The target was the small subunit of 3-isopropylmalate dehydratase from Halobacteria.

Target sequence: MTDRVPRTDGGTPPVDEPGRAWVFGDDIDTDQITPSRFLVSTEPAELAEHAFNDLRPAFSADVEAGDFVVAGENFGGGSSREHAPLSLIGAGVSAVVAQSFARIFFRNAINLGLPVLICPDAGAIEDGASVSIDLDAGLVYDHDAGETYEAEPLPQFLQELVDQGGLEAYTRQKLATTSE

Starting antibody Fv, numbered sequentially along each chain: VH: QVQLQQSDAELVKPGASVKISCKASGYTFTKHPMHWVKQKPEQGLEWIGYIKPKNGDTKYNEKFKGKATLTADKSSSTAYMQLNSLTSEDSAVYFCKMGSTGYWGQGTTLTVSS VL: DIVMTQSQKFMSTSLGNRVSVTCKASQNVKVRLAWFQQKPGQSPKTLIYSISFRFSGVPDRFTGSGSGTDFTLTINNVQSEDLAEYFCQQHRETPYTFGGGTKLEIK

Computed backbone of the complex, before any changes:
Amino acid sequence: MTDRVPRTDGGTPPVDEPGRAWVFGDDIDTDQITPSRFLVSTEPAELAEHAFNDLRPAFSADVEAGDFVVAGENFGGGSSREHAPLSLIGAGVSAVVAQSFARIFFRNAINLGLPVLICPDAGAIEDGASVSIDLDAGLVYDHDAGETYEAEPLPQFLQELVDQGGLEAYTRQKLATTSE
Amino acid sequence: QVQLQQSDAELVKPGASVKISCKASGYTFTKHPMHWVKQKPEQGLEWIGYIKPKNGDTKYNEKFKGKATLTADKSSSTAYMQLNSLTSEDSAVYFCKMGSTGYWGQGTTLTVSS
Amino acid sequence: DIVMTQSQKFMSTSLGNRVSVTCKASQNVKVRLAWFQQKPGQSPKTLIYSISFRFSGVPDRFTGSGSGTDFTLTINNVQSEDLAEYFCQQHRETPYTFGGGTKLEIK
Repeated sequence: MTDRVPRTDGGTPPVDEPGRAWVFGDDIDTDQITPSRFLVSTEPAELAEHAFNDLRPAFSADVEAGDFVVAGENFGGGSSREHAPLSLIGAGVSAVVAQSFARIFFRNAINLGLPVLICPDAGAIEDGASVSIDLDAGLVYDHDAGETYEAEPLPQFLQELVDQGGLEAYTRQKLATTSE
Repeated sequence: QVQLQQSDAELVKPGASVKISCKASGYTFTKHPMHWVKQKPEQGLEWIGYIKPKNGDTKYNEKFKGKATLTADKSSSTAYMQLNSLTSEDSAVYFCKMGSTGYWGQGTTLTVSS
Repeated sequence: DIVMTQSQKFMSTSLGNRVSVTCKASQNVKVRLAWFQQKPGQSPKTLIYSISFRFSGVPDRFTGSGSGTDFTLTINNVQSEDLAEYFCQQHRETPYTFGGGTKLEIK
């Protein structure tokens, strides 16, 4: 396990730097991301120790800050709790790229500063491939295949939320600039 | 290691048909379109089309519609290009290529001669 | 169709020099621009994808740059094994078209 602690103040490692893709399938629910028996804390680092514990036990052991989660349809279904995106932030995941997301997971991830991108071609990415993202242009680069996939671009205000490290940090920044 | 192994060179008569194969290994065959490219001696490269092995969807350069037919066999991880009604203008080296900018096959030389 | 133009068909240089191969698209191709190398008697090999990313195994003396319609492949510290023909290709719109090629000679 690396000694590098992911940011807990909101935000994730830069998406434009290459990282390893951890590839999952369809219908990955919040219990698969963070099994309910490990929901004793809201600390990202503690939750990260058990991320994908049952589905892919190598993840928490081998994930490095700057890595990516890649999935198919309907990622993050189930509970409305923030534990699933928090566990991925704590593991140092730079972004989640999926063919589609459960609506509540998508909103929670953005609000916590975890970039999420809807990419119809996400299924083309091989497990362990080197990937990076141009978030502004809505592009996912697959450096192993030499391919570029289009993602649905985040609206600019959601990009600002993610860039600031989530809703709380964004609101704090806006209030500070307004009162000067 | 991504590898694309193409079938051997062909010498055929005008009016015949030929089927060139491209066997893929080192990646998940159904995840990327297989492209085909034509190169005549001392000339440039022309994109022929692609096939998506997952569902069989194809896209063709209009110049090759009716000339080329692209198919894929998922069970053998092999893409095929059939060329029909051959003329001397079809004499060329033909390449398969993984995706838009990926790995290239070694090429298959087709000679159409009377 | 998008026309890809490589205005220099032949270029000559000396070992260790820096050369630039240019490619112009008739329409904006965004990032969907690649460079290929074809050595005599060989199949093409991918050098650069998405304008500026080096494909696996490509030495860092090869760099790609440009945007929109104007693109450049730069070879720093030219080596004897760089004797090849260089092609650009757009894959923004079908048919995916190649430039006419630039043959690099080493004197």

All structures and changes in binding described here were predicted by computation, and none was measured.

## Step 1

With VH T101N + VL R32W, the modelled interface improved over the starting design. In CDR-H3, N101 kept threonine's hydrogen bond to the target's G146 backbone and added close contact with that glycine. In CDR-L1, arginine had bonded to the backbone of target T148 and formed a salt bridge with E150. Tryptophan instead lay against both and L139, suggesting that a broad ring could compensate for lost polar bonds. The pair became the parent, with neither edit separable from the other.

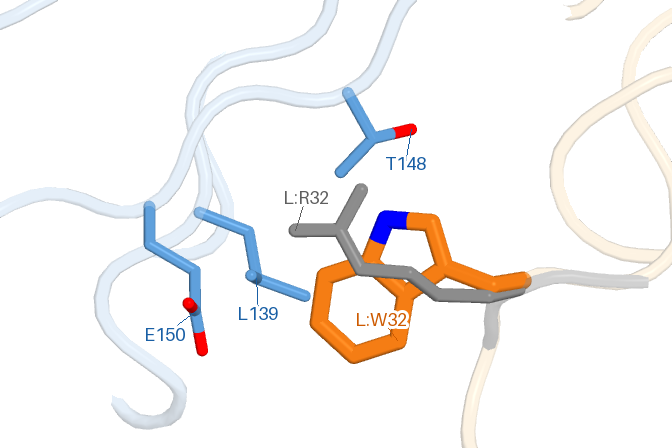
VL R32W beside target L139, T148 and E150, with the old side chain gray, the new one orange and target residues blue. Here and below, any dashes link polar atoms that lie close in one sampled model; some don't hold up in repeat predictions, and the text doesn't count them.

## Step 2

VH G102L + VL W32Y + VL Y49H + VL S50R ranked far worse than the parent. No reliable complex emerged, so the new contacts were unknown. In the parent, the VL framework residue Y49 touched target H143 and G146, while S50 touched Y141 and hydrogen-bonded to T148. Arginine may have crowded that small serine's site.

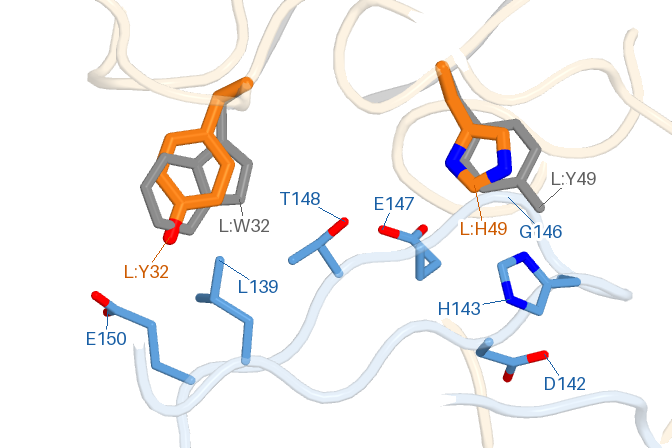
VL W32Y and Y49H, overlaid on the parent complex, near target L139, H143, G146 and E150.

## Step 3

Predicted affinity was far lower for VH Y27K + VH G99N + VH N101D + VL F53L, again without a dependable placement. F53 had covered target Y141 and H143, ring against ring. D101 would also have brought negative charge near target E147, though neither explanation could be confirmed.

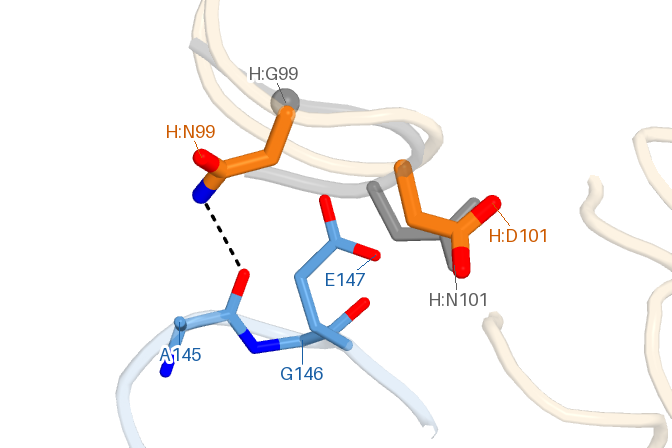
VH N101D and G99N near target A145, G146 and E147.

## Step 4

VH G102N + VL Y49P was computed to be highly unfavorable, and its docking was uncertain. G102 had only grazed target A145. Proline could not reproduce Y49's ring contacts or hydrogen bond to target H143, and may have distorted the framework.

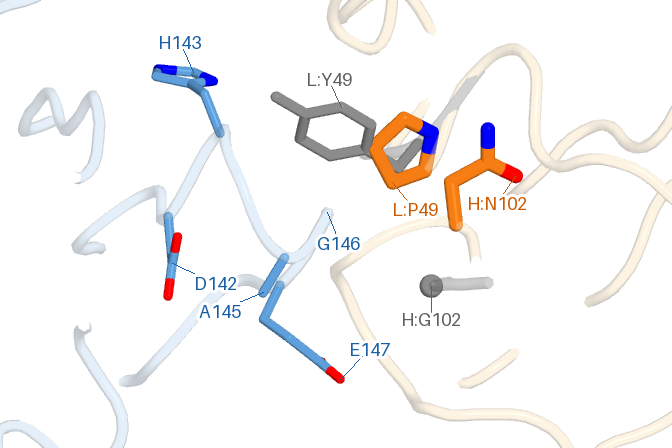
VL Y49P and VH G102N, overlaid on the parent complex, near target H143, A145 and G146.

## Step 5

VH S100N + VL S52I ranked higher and became the parent. N100 preserved serine's backbone and side-chain hydrogen bonds to target E147 while fitting more closely against it. Neither residue at VL 52 made a lasting contact, and VL S50 lost touch with target Y141. The larger, still polar N100 was the likelier contributor.

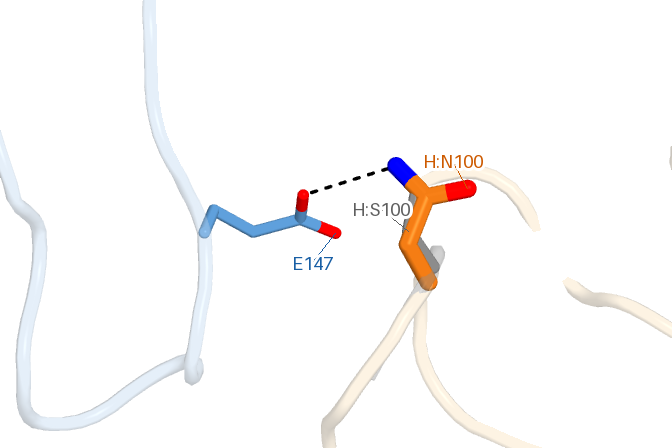
VH S100N beside target E147.

## Step 6

For VL Y49R + VL F55N, predicted affinity fell sharply and no trustworthy arrangement was found. Both original rings had rested on target G146. Glycine leaves its backbone exposed to flat side chains, a fit these polar replacements may have lacked.

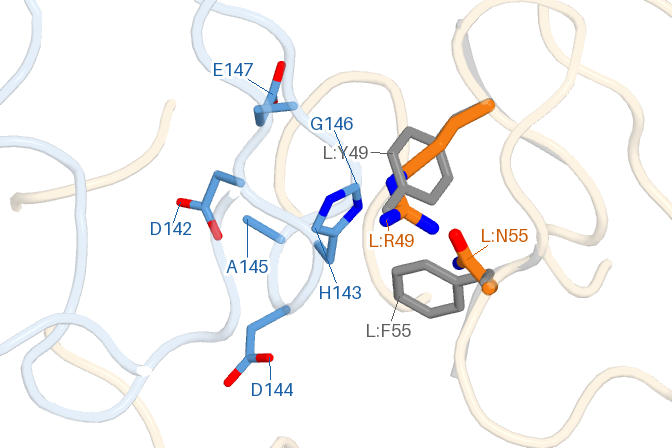
VL Y49R and F55N, overlaid on the parent complex, near target H143 through E147.

## Step 7

The modelled interface deteriorated greatly with VH Y103H + VL Y49E. E49 still touched target G146 but lost both the hydrogen bond and the close contact with H143. It also added negative charge beside an acidic stretch. At VH 103, only a faint contact with target D144 disappeared.

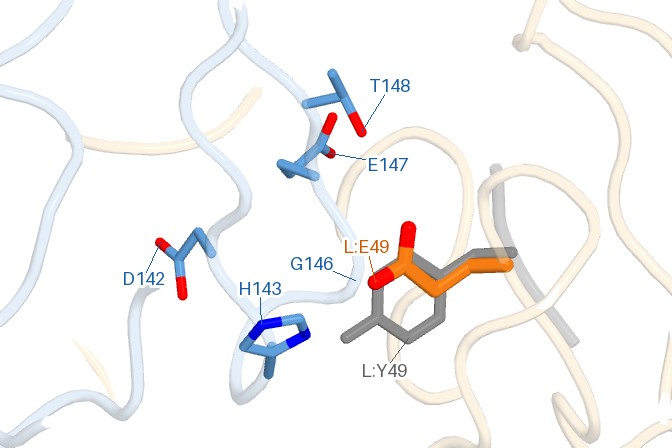
VL Y49E near target D142, H143, G146 and E147.

## Step 8

VH H32Y + VL W32M ranked far lower. VH histidine had hydrogen-bonded to the backbone of target A124; tyrosine instead bonded to D142 and touched A145 and E147. Methionine retained only target E150 among tryptophan's three partners. VH K31 lost its salt bridge to target E126, and a new one between VL K30 and target E150 apparently did not compensate.

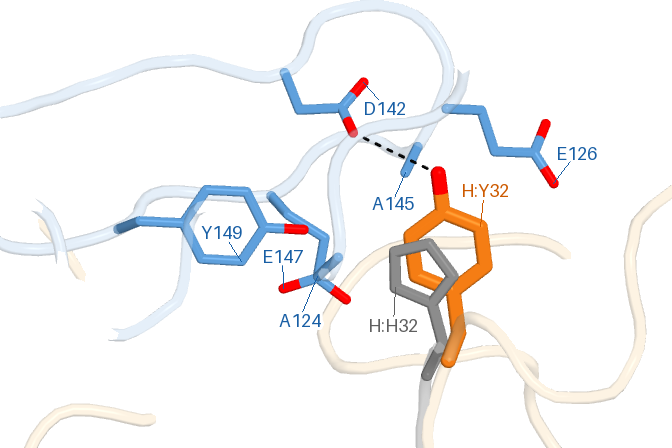
VH H32Y near target A124, E126, D142, A145 and E147.

## Step 9

VH K31Y + VH M98W + VH N101T + VL F55H was computed to be unfavorable. K31, in CDR-H1, had hydrogen-bonded to the backbones of target G123 and I125 and paired with E126. Tyrosine lay against that region but made none of those bonds. W98 lost methionine's contact with target A145, H55 left G146, and T101 kept only its hydrogen bond.

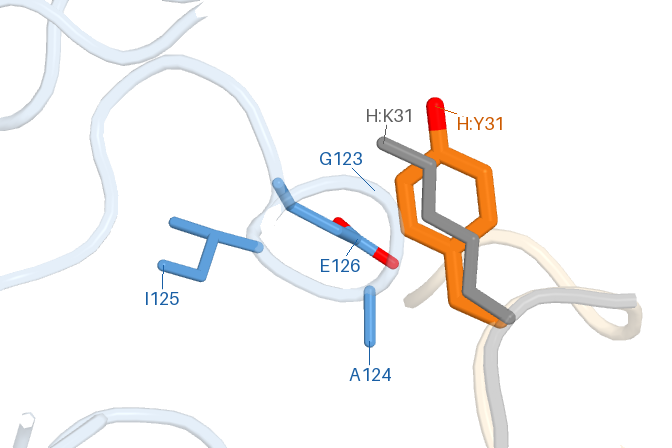
VH K31Y beside target G123, A124, I125 and E126.

## Step 10

Predicted affinity was lower with VH N101T + VL W32E. Threonine again kept the bond to target G146 without asparagine's closer fit. Glutamate gave up the tryptophan contacts and sat near target E150, where like charges probably repelled, although VL R92 gained a salt bridge to that residue.

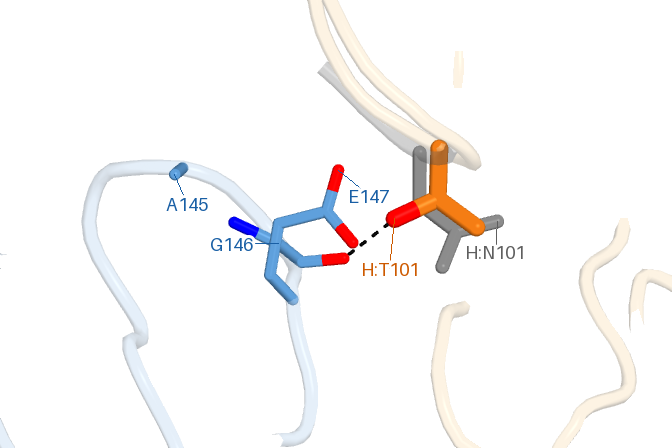
VH N101T near target A145, G146 and E147.

## Step 11

VH H32F + VH N100L + VL Y49W + VL F55T ranked much worse. W49 spread across five target residues, but polar bonds vanished: its own to H143, those of VH 100 to E147, and that of VH 32 to A124. VH T28 and K31 also lost hydrogen bonds to target E126 and G123, respectively, and T55 disengaged. Wider coverage alone seemed insufficient.

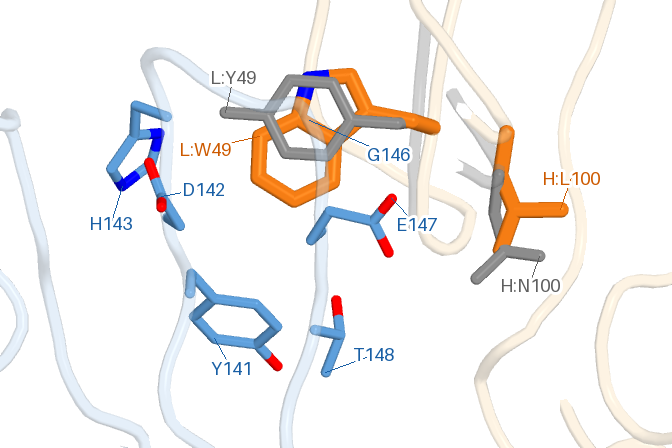
VL Y49W and VH N100L near target Y141, H143, G146 and E147.

## Step 12

VH N101Y + VL Y49L was computed to be very unfavorable and yielded no credible complex. Both positions had met target G146. Tyrosine may have been too bulky for the CDR-H3 site, while leucine lacked a flat ring.

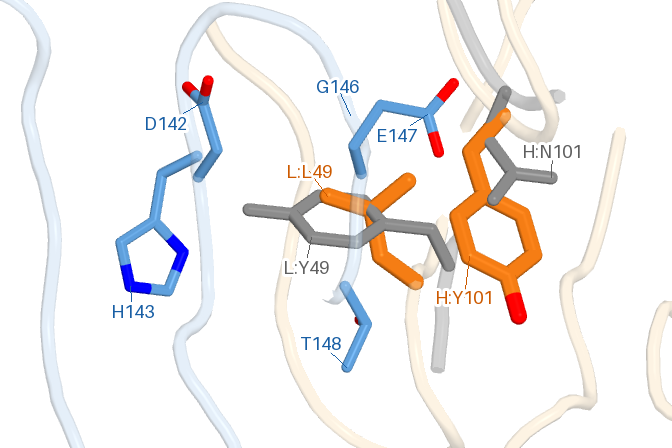
VL Y49L and VH N101Y near target H143, G146 and E147.

## Step 13

The modelled interface improved with VH K52D + VH N55D + VL Y49F + VL Y96H, which became the parent. F49 gave up the hydrogen bond to target H143 but kept ring contacts with H143 and G146 and added E147, suggesting that the hydroxyl was dispensable. The other three positions had no persistent target contact before or after, so their share remained unexplained.

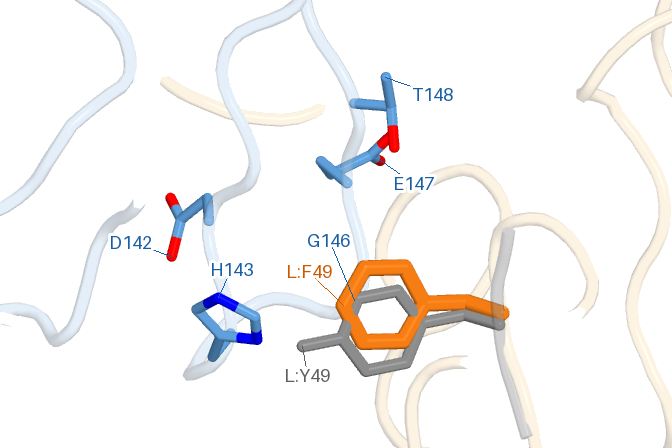
VL Y49F near target H143, G146 and E147.

## Step 14

VL F49P + VL F55V ranked far lower, with no convincing binding geometry. The edits removed two rings that together had covered target H143, A145, G146 and E147. The result echoed step 6, where the same two positions had lost their aromatic side chains.

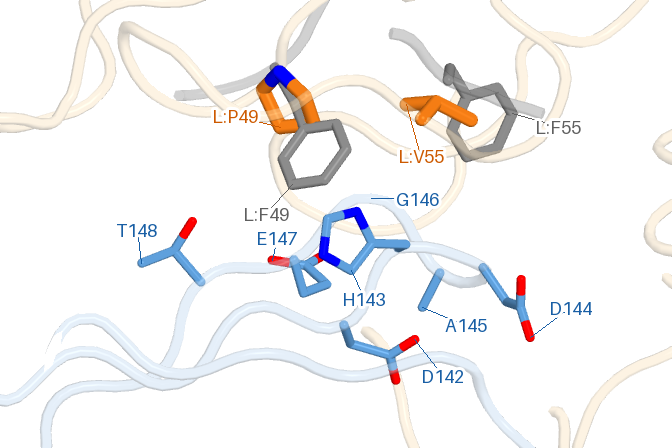
VL F49P and F55V near target H143 through E147.

## Step 15

With VH Y27G + VL F55I, the modelled interface deteriorated. Isoleucine held target G146 but no longer reached A145, while VH 27 stayed marginal to E126. VH M98 and N100 lost close contacts with target A145 and E147, respectively. Gains elsewhere, including a backbone hydrogen bond from VH N101 to target E147, apparently fell short.

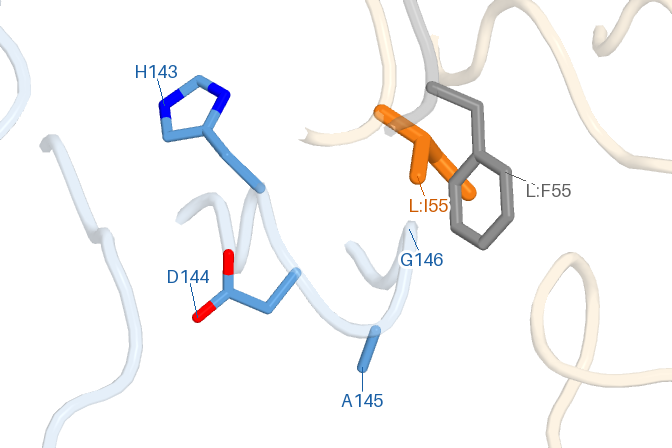
VL F55I near target H143, A145 and G146.

## Step 16

Predicted affinity was much lower for VH Y27K + VH K31M + VH M98F + VL F49S. K27 gained a salt bridge to target E126, but M31 lost lysine's salt bridge and both bonds to the target backbone, and VH T28 released E126. F98 lost target A145, and S49 touched only G146. Relocating the positive charge did not rebuild the network.

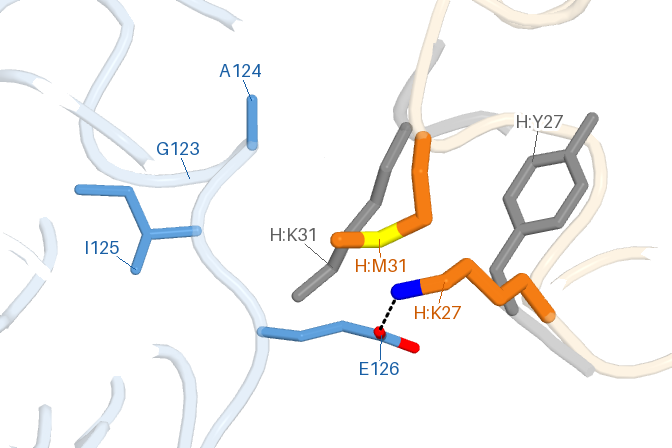
VH K31M and Y27K near target G123, A124, I125 and E126.

## What the predictions favor

The best design came from step 13 and ranked far better than the start, with a confidently predicted interface. It carried VH K52D + N55D + S100N + T101N and VL R32W + Y49F + S52I + Y96H.

Final sequence: VH: QVQLQQSDAELVKPGASVKISCKASGYTFTKHPMHWVKQKPEQGLEWIGYIDPKDGDTKYNEKFKGKATLTADKSSSTAYMQLNSLTSEDSAVYFCKMGNNGYWGQGTTLTVSS VL: DIVMTQSQKFMSTSLGNRVSVTCKASQNVKVWLAWFQQKPGQSPKTLIFSIIFRFSGVPDRFTGSGSGTDFTLTINNVQSEDLAEYFCQQHRETPHTFGGGTKLEIK

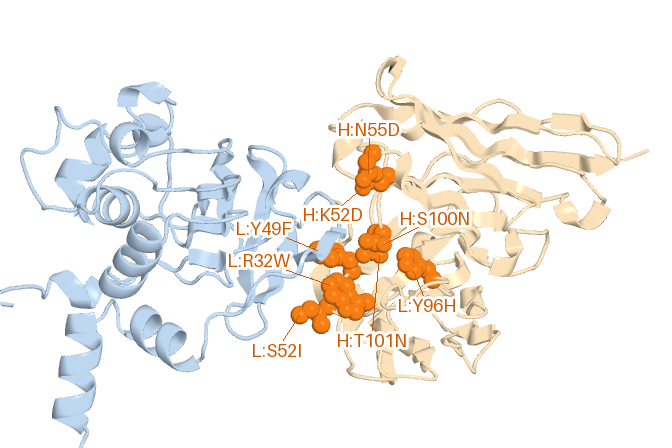
The whole final complex, with the target pale blue, the binder pale orange and side chains differing from the start as orange spheres.

Every step combined edits, so individual preferences remained inferences. Around target G123 to E126, the predictions favored polar partners: VH T28 for hydrogen bonds, and VH K31 for both backbone bonds and a salt bridge. Along target A145 to E147, they favored flexible methionine at VH 98 and hydrogen-bonding asparagines at VH 100 and 101.

On VL, they favored aromatic surfaces: F49, F53 and F55 over target Y141, H143 and A145 to E147, and W32 against T148 and E150. Small S50 bonded to target T148, and V31 covered L139.

The predictions argued against nonaromatic replacements at VL 49, 53 and 55, bulky rings at VH 98, acidic side chains at VL 32 or 49, and trading the hydrogen bonds of VH 31 or 100 for hydrophobic contact alone.